# Fitting a minibinder to the helical face of a phage associated protein

The surface in question was a mostly helical face of a phage associated protein, where tryptophans lay among polar and acidic side chains. The binder set against it was a helical miniprotein of 90 residues.

Target sequence: MKIDYINFFEQVVPDWMRESNVKMQEVGFNTEAYWQWANQSIVAICEKYGNDSLINGQFHLIWEWLEDKANGG

Starting binder: NAIKEIIEEFSKLSSQSKRMYLYYFVRYVARKAGKELHDKAKSIFDKNENSIKKLLEEVKELLKEIVKKKGSKEAEELLEAIEEILKALQ

The two are predicted to dock like this:
């Protein structure tokens, strides 16, 4: 499987970040509904890329960063 | 109906993605319960690389501990979903 890493970082990641901001506005920051969406959408993208280690690693970092912000870090 | 959504999404996933789905939800719930339980969640996932059934069984026991110690509604919902998934694997 050939992965377009440039497209991933240039389009997929920024698009996800924009969707995340919209979702936070719709359902509230640090809500069960937000995290259910975030976790589901990250896993769906990672599966689309065949669970490539770079793709998964990038979203793990984003997820941890958001979780830290939600918990006061 | 969060339980139905969790079960439906889980069923669609490849084995590797099932593991990742569990990791995010379990770690999120465990982190809210405290560092000790969060570290235990990470250890469970590090140990159970090759069997989704064994992973689910250990996650179930961790979620029971979280519910008992902290009373987390999110942990209760995830525990119910995991129990249903384990029944379907039997």
């Amino acid at each position: 499987m050939k992965i377009d890493y440039i497209n991933f970082f240039e389009q997929v990641v920024p698009d996800w970040m924009r969707e995340s901001n919209v979702k936070m506005q719709e359902v509230g920051f640090n809500t069960e509904a937000y995290w259910q969406w975030a976790n589901q959408s990250i896993v769906a993208i990672c599966e689309k890329y065949g669970n490539d280690s770079l793709i998964n690693g990038q979203f793990h970092l984003i997820w941890e960063w958001l979780e830290d912000k939600a918990n006061g870090g | 109906n969060a339980i139905k959504e969790i079960i439906e999404e889980f069923s669609k996933l490849s084995s590797q993605s099932k593991r990742m789905y569990l990791y995010y939800f379990v770690r999120y719930v465990a982190r809210k319960a405290g560092k000790e339980l969060h570290d235990k969640a990470k250890s469970i996932f590090d140990k159970n690389e090759n069997s989704i059934k064994k992973l689910l069984e250990e996650v179930k026991e961790l979620l029971k501990e979280i519910v008992k110690k902290k009373g987390s509604k999110e942990a209760e919902e995830l525990l119910e979903a995991i129990e249903e998934i384990l029944k379907a694997l039997q």

All structures and binding effects described here were computed, and none was measured. The starting design could not be placed on the target with confidence. Each round made its substitutions in the best design so far and was judged against it.

## The binder's second helix and its neighbors

Round 1 changed Ser14 to Leu, in a loop, and Arg31 to Ala, in helix 2, and predicted affinity fell. Neither version had a reliable placement, so no contact could explain the decline.

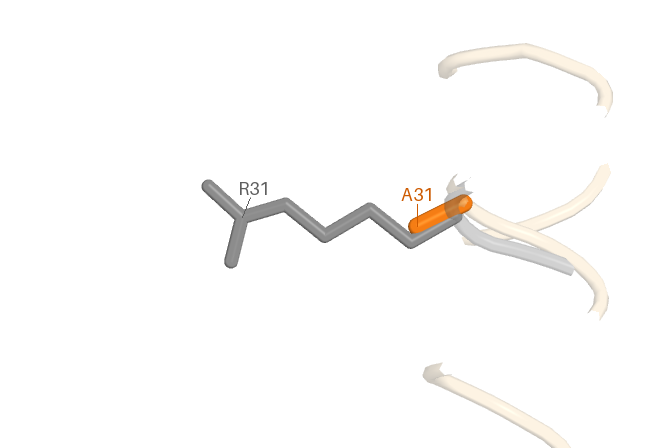
Arg31 to Ala, with the old binder laid onto the new pose, old side chain gray and new orange; target residues, blue in these close-ups, are too distant to appear. In every panel, a dashed line is a polar contact in that particular model; the text counts only contacts that most of the models share.

Round 2 brought Gln16 to Ile and Tyr28 to Trp, both in helix 2, and modelled binding worsened. The greasier side chains left the placement uncertain, and the starting design stayed.

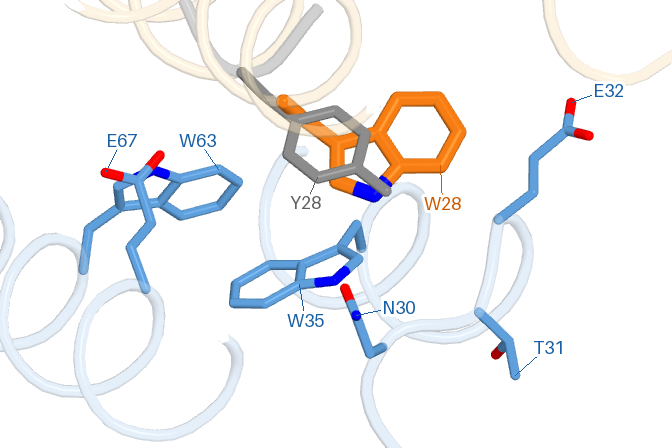
Tyr28 to Trp, with target residues including Glu32, Trp35 and Trp63.

## Around the target's Glu32

With Lys32 to Ile in helix 2 and Glu77 to Lys in helix 5, round 3 tightened the predicted grip. A credible pose appeared, in which the binder's Lys77 formed a salt bridge with the target's Glu32, while the binder's Ile32 made no lasting contact. Reversing a charge beside an acid plausibly helped, though neither substitution was tested alone. Both were kept.

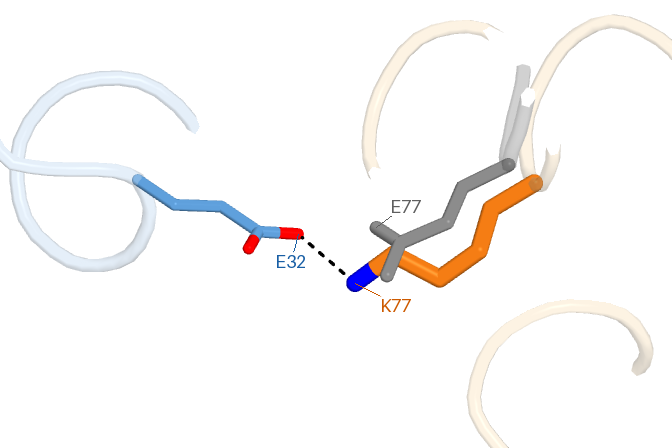
Glu77 to Lys, with the target's Glu32.

When the binder carried Glu74 to Ile, in helix 5, in round 4, its computed affinity dropped. Glu74 had rested against the target's Glu32, like charge beside like charge, so removing it might have seemed helpful. Yet the pose became uncertain, which the contacts did not explain, and Glu74 stayed.

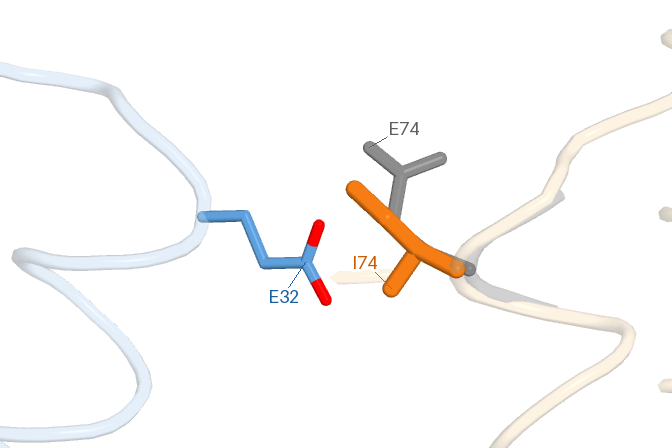
Glu74 to Ile, with the target's Glu32.

## Along the target's Trp35, Asn39 and Val43

Round 5 paired Glu9 to Phe, in helix 1, with Tyr28 to Leu, and predicted binding improved greatly. Glu9 had only grazed the target's Gln40, whereas the phenyl ring lay across Gln40, Val43 and Ala44, a patch that offered nonpolar surface to cover. Leu28 gave up the tyrosine's hydrogen bond to the target's Glu32 backbone, but stayed against Glu32 and Trp35 and added Gln36.

Elsewhere, the binder's Arg27 reached Trp63, Arg31 hydrogen-bonded to Asn71, Leu78 met Glu32, and Glu74 no longer held its charge close to Glu32. The interface seemed to have resettled, with credit belonging to the pair. Both substitutions were carried forward.

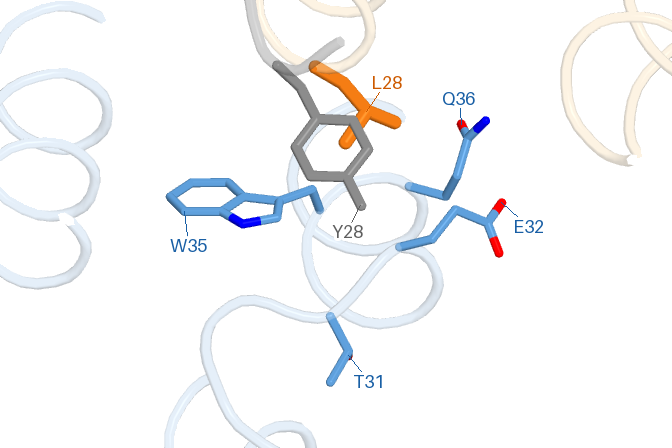
Tyr28 to Leu, with the target's Thr31, Glu32, Trp35 and Gln36.

The modelled grip tightened when round 6 changed Tyr24 to Leu, in helix 2. Leucine lost the hydrogen bond to the target's His60, kept contact with Asn39 and Trp63, and gained a backbone hydrogen bond to Trp63. The binder's Phe25 now met Trp35, Leu28 traded Gln36 for Trp63, Arg27 shifted from Trp63 to Glu67, and Met20 left Asn56. The smaller side chain probably let the helix sit better against the tryptophans, and Leu24 was kept.

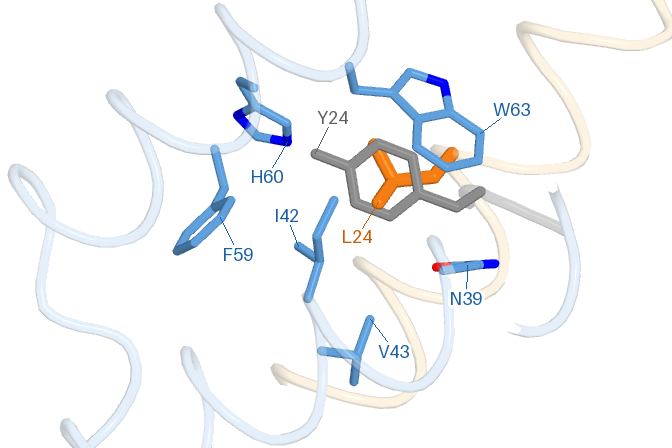
Tyr24 to Leu, with target residues including Asn39, His60 and Trp63.

## The ends of the interface, at Glu47 and Glu32

With Ser17 to Asn, early in helix 2, and Glu74 to Leu in round 7, expected affinity fell steeply. Ser17 had hydrogen-bonded to the target's Glu47 and Asn51, and Glu74 had leaned on Glu32. The variant had no dependable pose and was dropped. Asparagine may have been too large for the serine's niche, but Leu74 could also have been responsible.

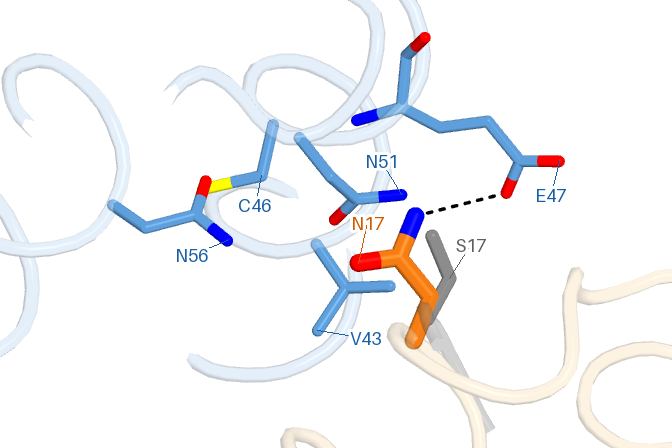
Ser17 to Asn, with target residues including Glu47 and Asn51.

Round 8 combined Ser11 to Asn, in helix 1, with Glu74 to Ile, and computed binding improved. Position 11 made no persistent contact in either form. Ile74 kept the contact with the target's Glu32 and added Trp35, putting hydrocarbon where an acid had been. The contrast with round 4 suggested that isoleucine's value depended on its surroundings, whether the intervening substitutions or Asn11. This became the best design so far.

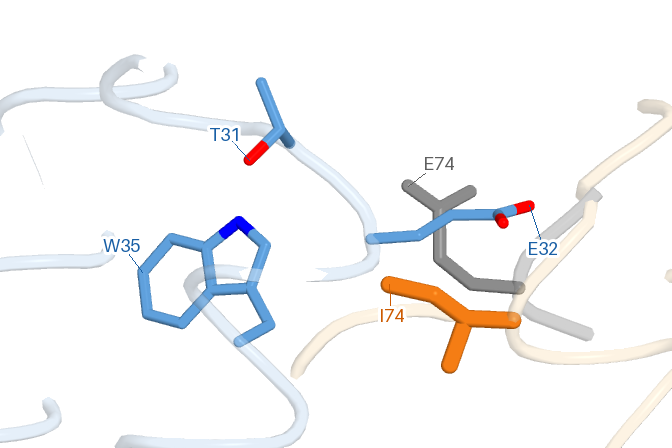
Glu74 to Ile, with the target's Thr31, Glu32 and Trp35.

## The middle of helix 2 and the loop before it

Under Phe25 to Glu and Leu28 to Thr, in round 9, the predicted grip neither tightened nor loosened appreciably. Phe25 had covered the target's Trp35, Gln36 and Asn39, and Leu28 had touched both Trp35 and Trp63. Both replacements hydrogen-bonded to Asn39, and Thr28 retained Trp35. The binder's Tyr21 swapped Asn39 for a hydrogen bond to Gln40, among other shifts. New polar contacts apparently offset lost packing, but the pair was not adopted.

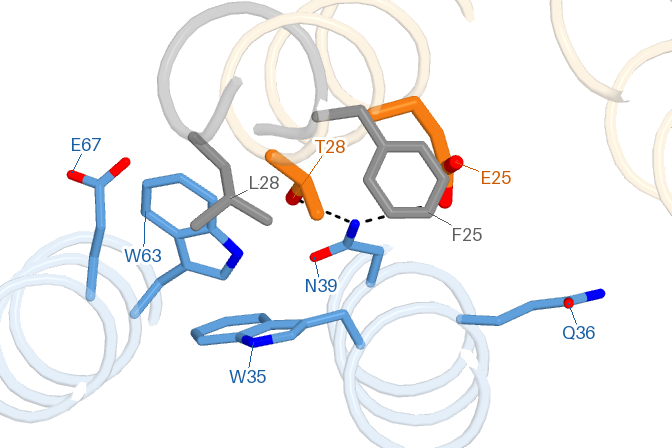
Phe25 to Glu and Leu28 to Thr, with target residues including Trp35, Asn39 and Trp63.

Round 10 introduced Ser14 to Tyr and Phe25 to Gly, and modelled affinity fell sharply. Ser14 had held the target's Glu47 through hydrogen bonds, including one involving backbone, and the variant could no longer be placed reliably. Tyrosine may have crowded that site, while glycine removed the ring beside Trp35 and tends to weaken helices. Neither was kept.

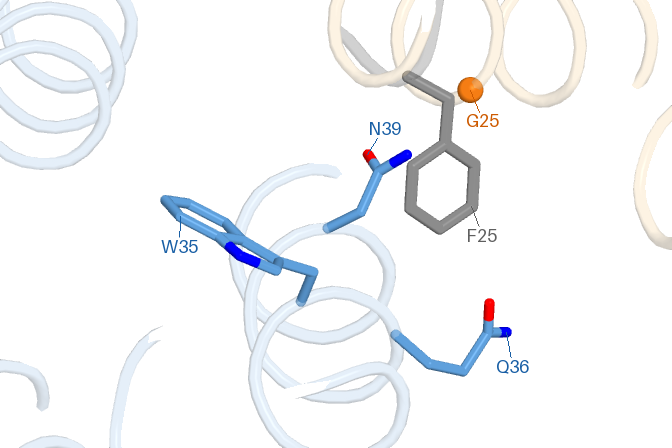
Phe25 to Gly, with the variant laid onto the earlier pose beside the target's Trp35, Gln36 and Asn39.

For Gln16 to Glu and Leu24 to Tyr, in round 11, predicted binding was much worse. Position 16 still touched the target's Asn51, though now with an acid. Tyr24 regained its hydrogen bond to His60 but lost Asn39 and the backbone bond to Trp63. The binder's Met20 and Tyr23 came off His60, and Phe25 came off Trp35. The pair was discarded; together with round 6, it suggested that tyrosine's bulk cost more than its hydrogen bond returned.

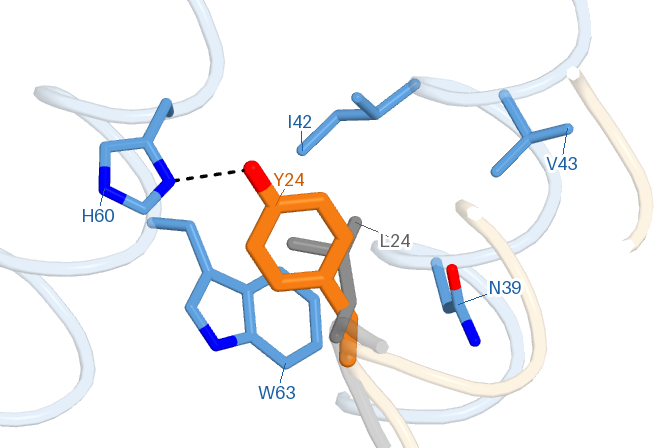
Leu24 to Tyr, with target residues including Asn39, His60 and Trp63.

## The target's Glu67 and Asp68

Round 12 changed Arg27 to Gln and Arg31 to Gln, and the computed grip loosened greatly. Arg27 had lain against the target's Trp63 and formed a salt bridge with Glu67, while Arg31 had bridged to Glu67 and Asp68. The binder moved to a different pose, with Gln27 against Leu61 and Gln31 just brushing Leu54. The positive charges had probably fixed the helix's position, and both arginines stayed.

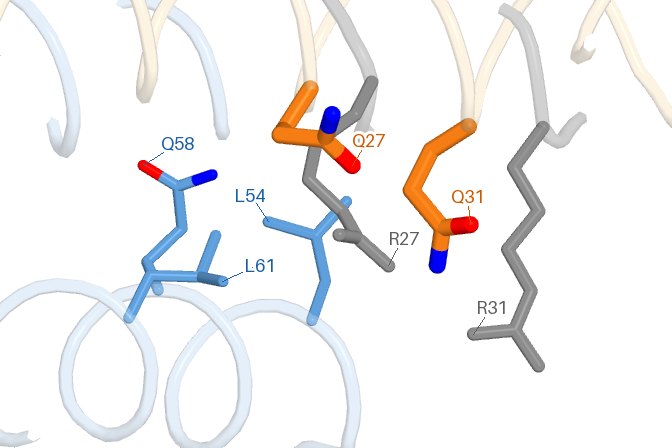
Arg27 to Gln and Arg31 to Gln, with the old binder laid onto the new pose near the target's Leu54, Gln58 and Leu61.

## Helix 2 and the surrounding bundle

When the binder carried Ala2 to Pro, at the start of helix 1, and Phe25 to Gln in round 13, its predicted affinity held about steady. Neither residue at position 2 engaged the target consistently. Gln25 kept the target's Asn39 but released Trp35 and Gln36, suggesting again that the ring was dispensable. The best design so far was unchanged.

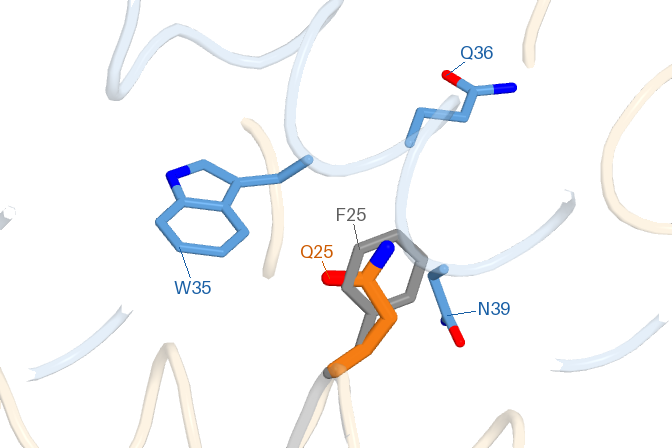
Phe25 to Gln, with the target's Trp35, Gln36 and Asn39.

Round 14 made a lone substitution in helix 4, Leu55 to Ala, and modelled binding worsened greatly. Neither side chain had a stable target contact, and the binder's Met20 lost His60, which hardly explained so large a decline. Leu55, which was retained, may have supported the fold behind the binding helix.

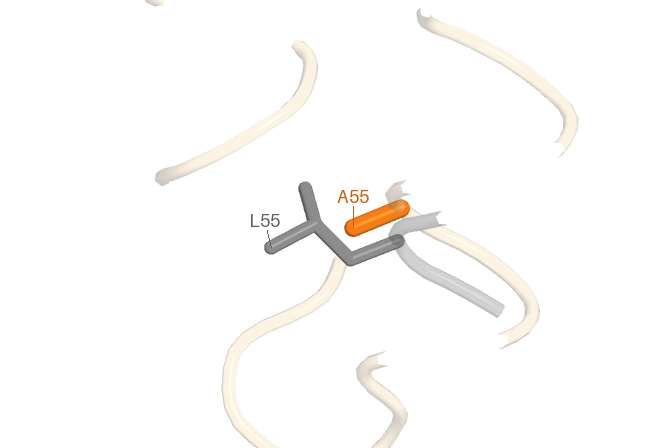
Leu55 to Ala, with no target residue near enough to be drawn.

With Ile6 to Leu, in helix 1, and Arg31 to Met, round 15 loosened the expected grip. Position 6 moved from the target's Gln36 to Gln40. Met31 touched Trp35, Glu67 and Ala70 but could not replace the salt bridges to Glu67 and Asp68. Lost charge was a plausible cause, although Leu6 may have contributed. The pair was set aside.

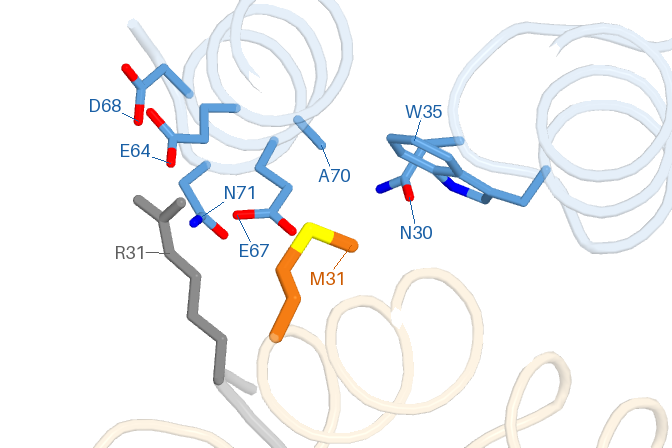
Arg31 to Met, with target residues including Trp35, Glu67, Asp68 and Ala70.

## Facing the target's Trp63

Given Ser14 to Asn and Leu24 to Val in round 16, computed affinity dropped steeply. With no trustworthy pose, neither Ser14's bonds to the target's Glu47 nor Leu24's fit against Asn39 and Trp63 had a visible replacement. Valine is shorter and branches next to the backbone, which may have spoiled that fit, but the loop change was an equal suspect. Both were dropped.

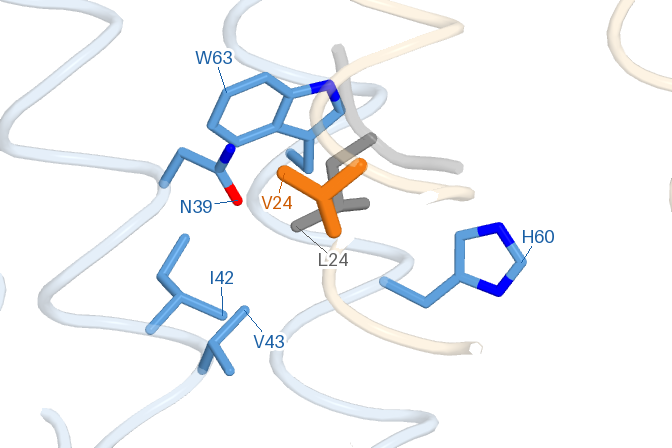
Leu24 to Val, with target residues including Asn39, His60 and Trp63.

Round 17 joined Leu28 to Thr with Leu55 to Ala, and predicted binding worsened severely. Leu28 had spanned the target's Trp35 and Trp63, and the variant's placement was uncertain. Because Ala55 alone had been very costly, while Thr28 had been tolerated beside Glu25, threonine could not be singled out. Both leucines remained.

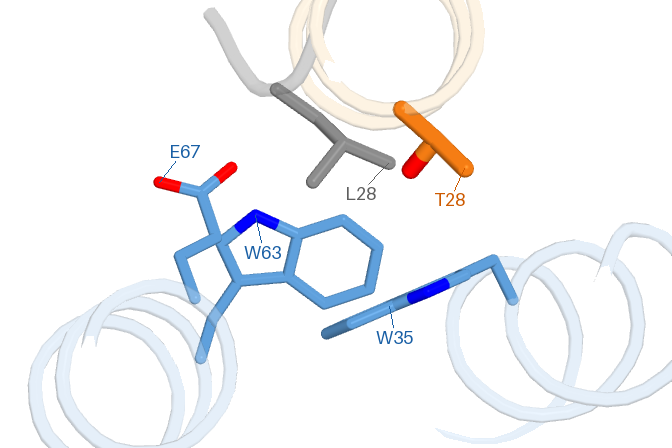
Leu28 to Thr, with the target's Trp35, Trp63 and Glu67.

In round 18, Leu24 to Ile and Phe25 to His loosened the modelled grip greatly. The original pair had covered the target's Trp35, Gln36, Asn39 and Trp63, whereas the variant found no convincing pose and was not kept. Position 25 had already accepted polar residues, so suspicion leaned toward isoleucine, which branches like valine, though neither substitution was isolated.

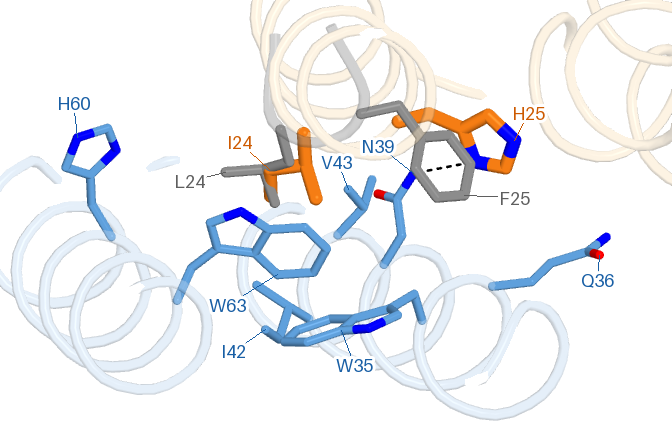
Leu24 to Ile and Phe25 to His, with target residues including Trp35, Asn39 and Trp63.

## What this surface asked of a binder

The best design overall came from round 8, with a confidently modelled interface and far better predicted binding than the start. It carried Glu9 to Phe, Ser11 to Asn, Tyr24 to Leu, Tyr28 to Leu, Lys32 to Ile, Glu74 to Ile and Glu77 to Lys.

Final binder: NAIKEIIEFFNKLSSQSKRMYLYLFVRLVARIAGKELHDKAKSIFDKNENSIKKLLEEVKELLKEIVKKKGSKIAEKLLEAIEEILKALQ

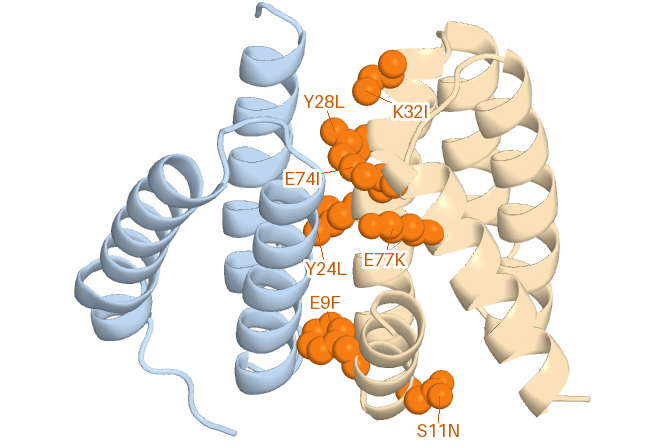
The final complex, with the target pale blue, the binder pale orange and side chains that differ from the start as orange spheres.

The predictions favored a nonpolar center on helix 2, with Leu24 against the target's Asn39 and Trp63 and Leu28 between Trp35 and Trp63. Leucine's advantage over tyrosine at 24 was directly isolated. The binder's Phe9 covered Val43, as did Met20 and Tyr21, which were never varied. Ile74 met Trp35, though it was favored only in the later design. Position 25 was more forgiving, accepting glutamine or glutamate in the pairs tried.

Around that center, the predictions favored partners for the target's acids: Arg27 and Arg31 for Glu67 and Asp68, Lys77 for Glu32, and small hydroxyl side chains at 14 and 17 for Glu47. They argued against neutralizing the arginines, enlarging those serines or putting valine or isoleucine at 24, although that evidence came from paired substitutions. They also argued against shrinking Leu55, which mattered without any steady contact with the target.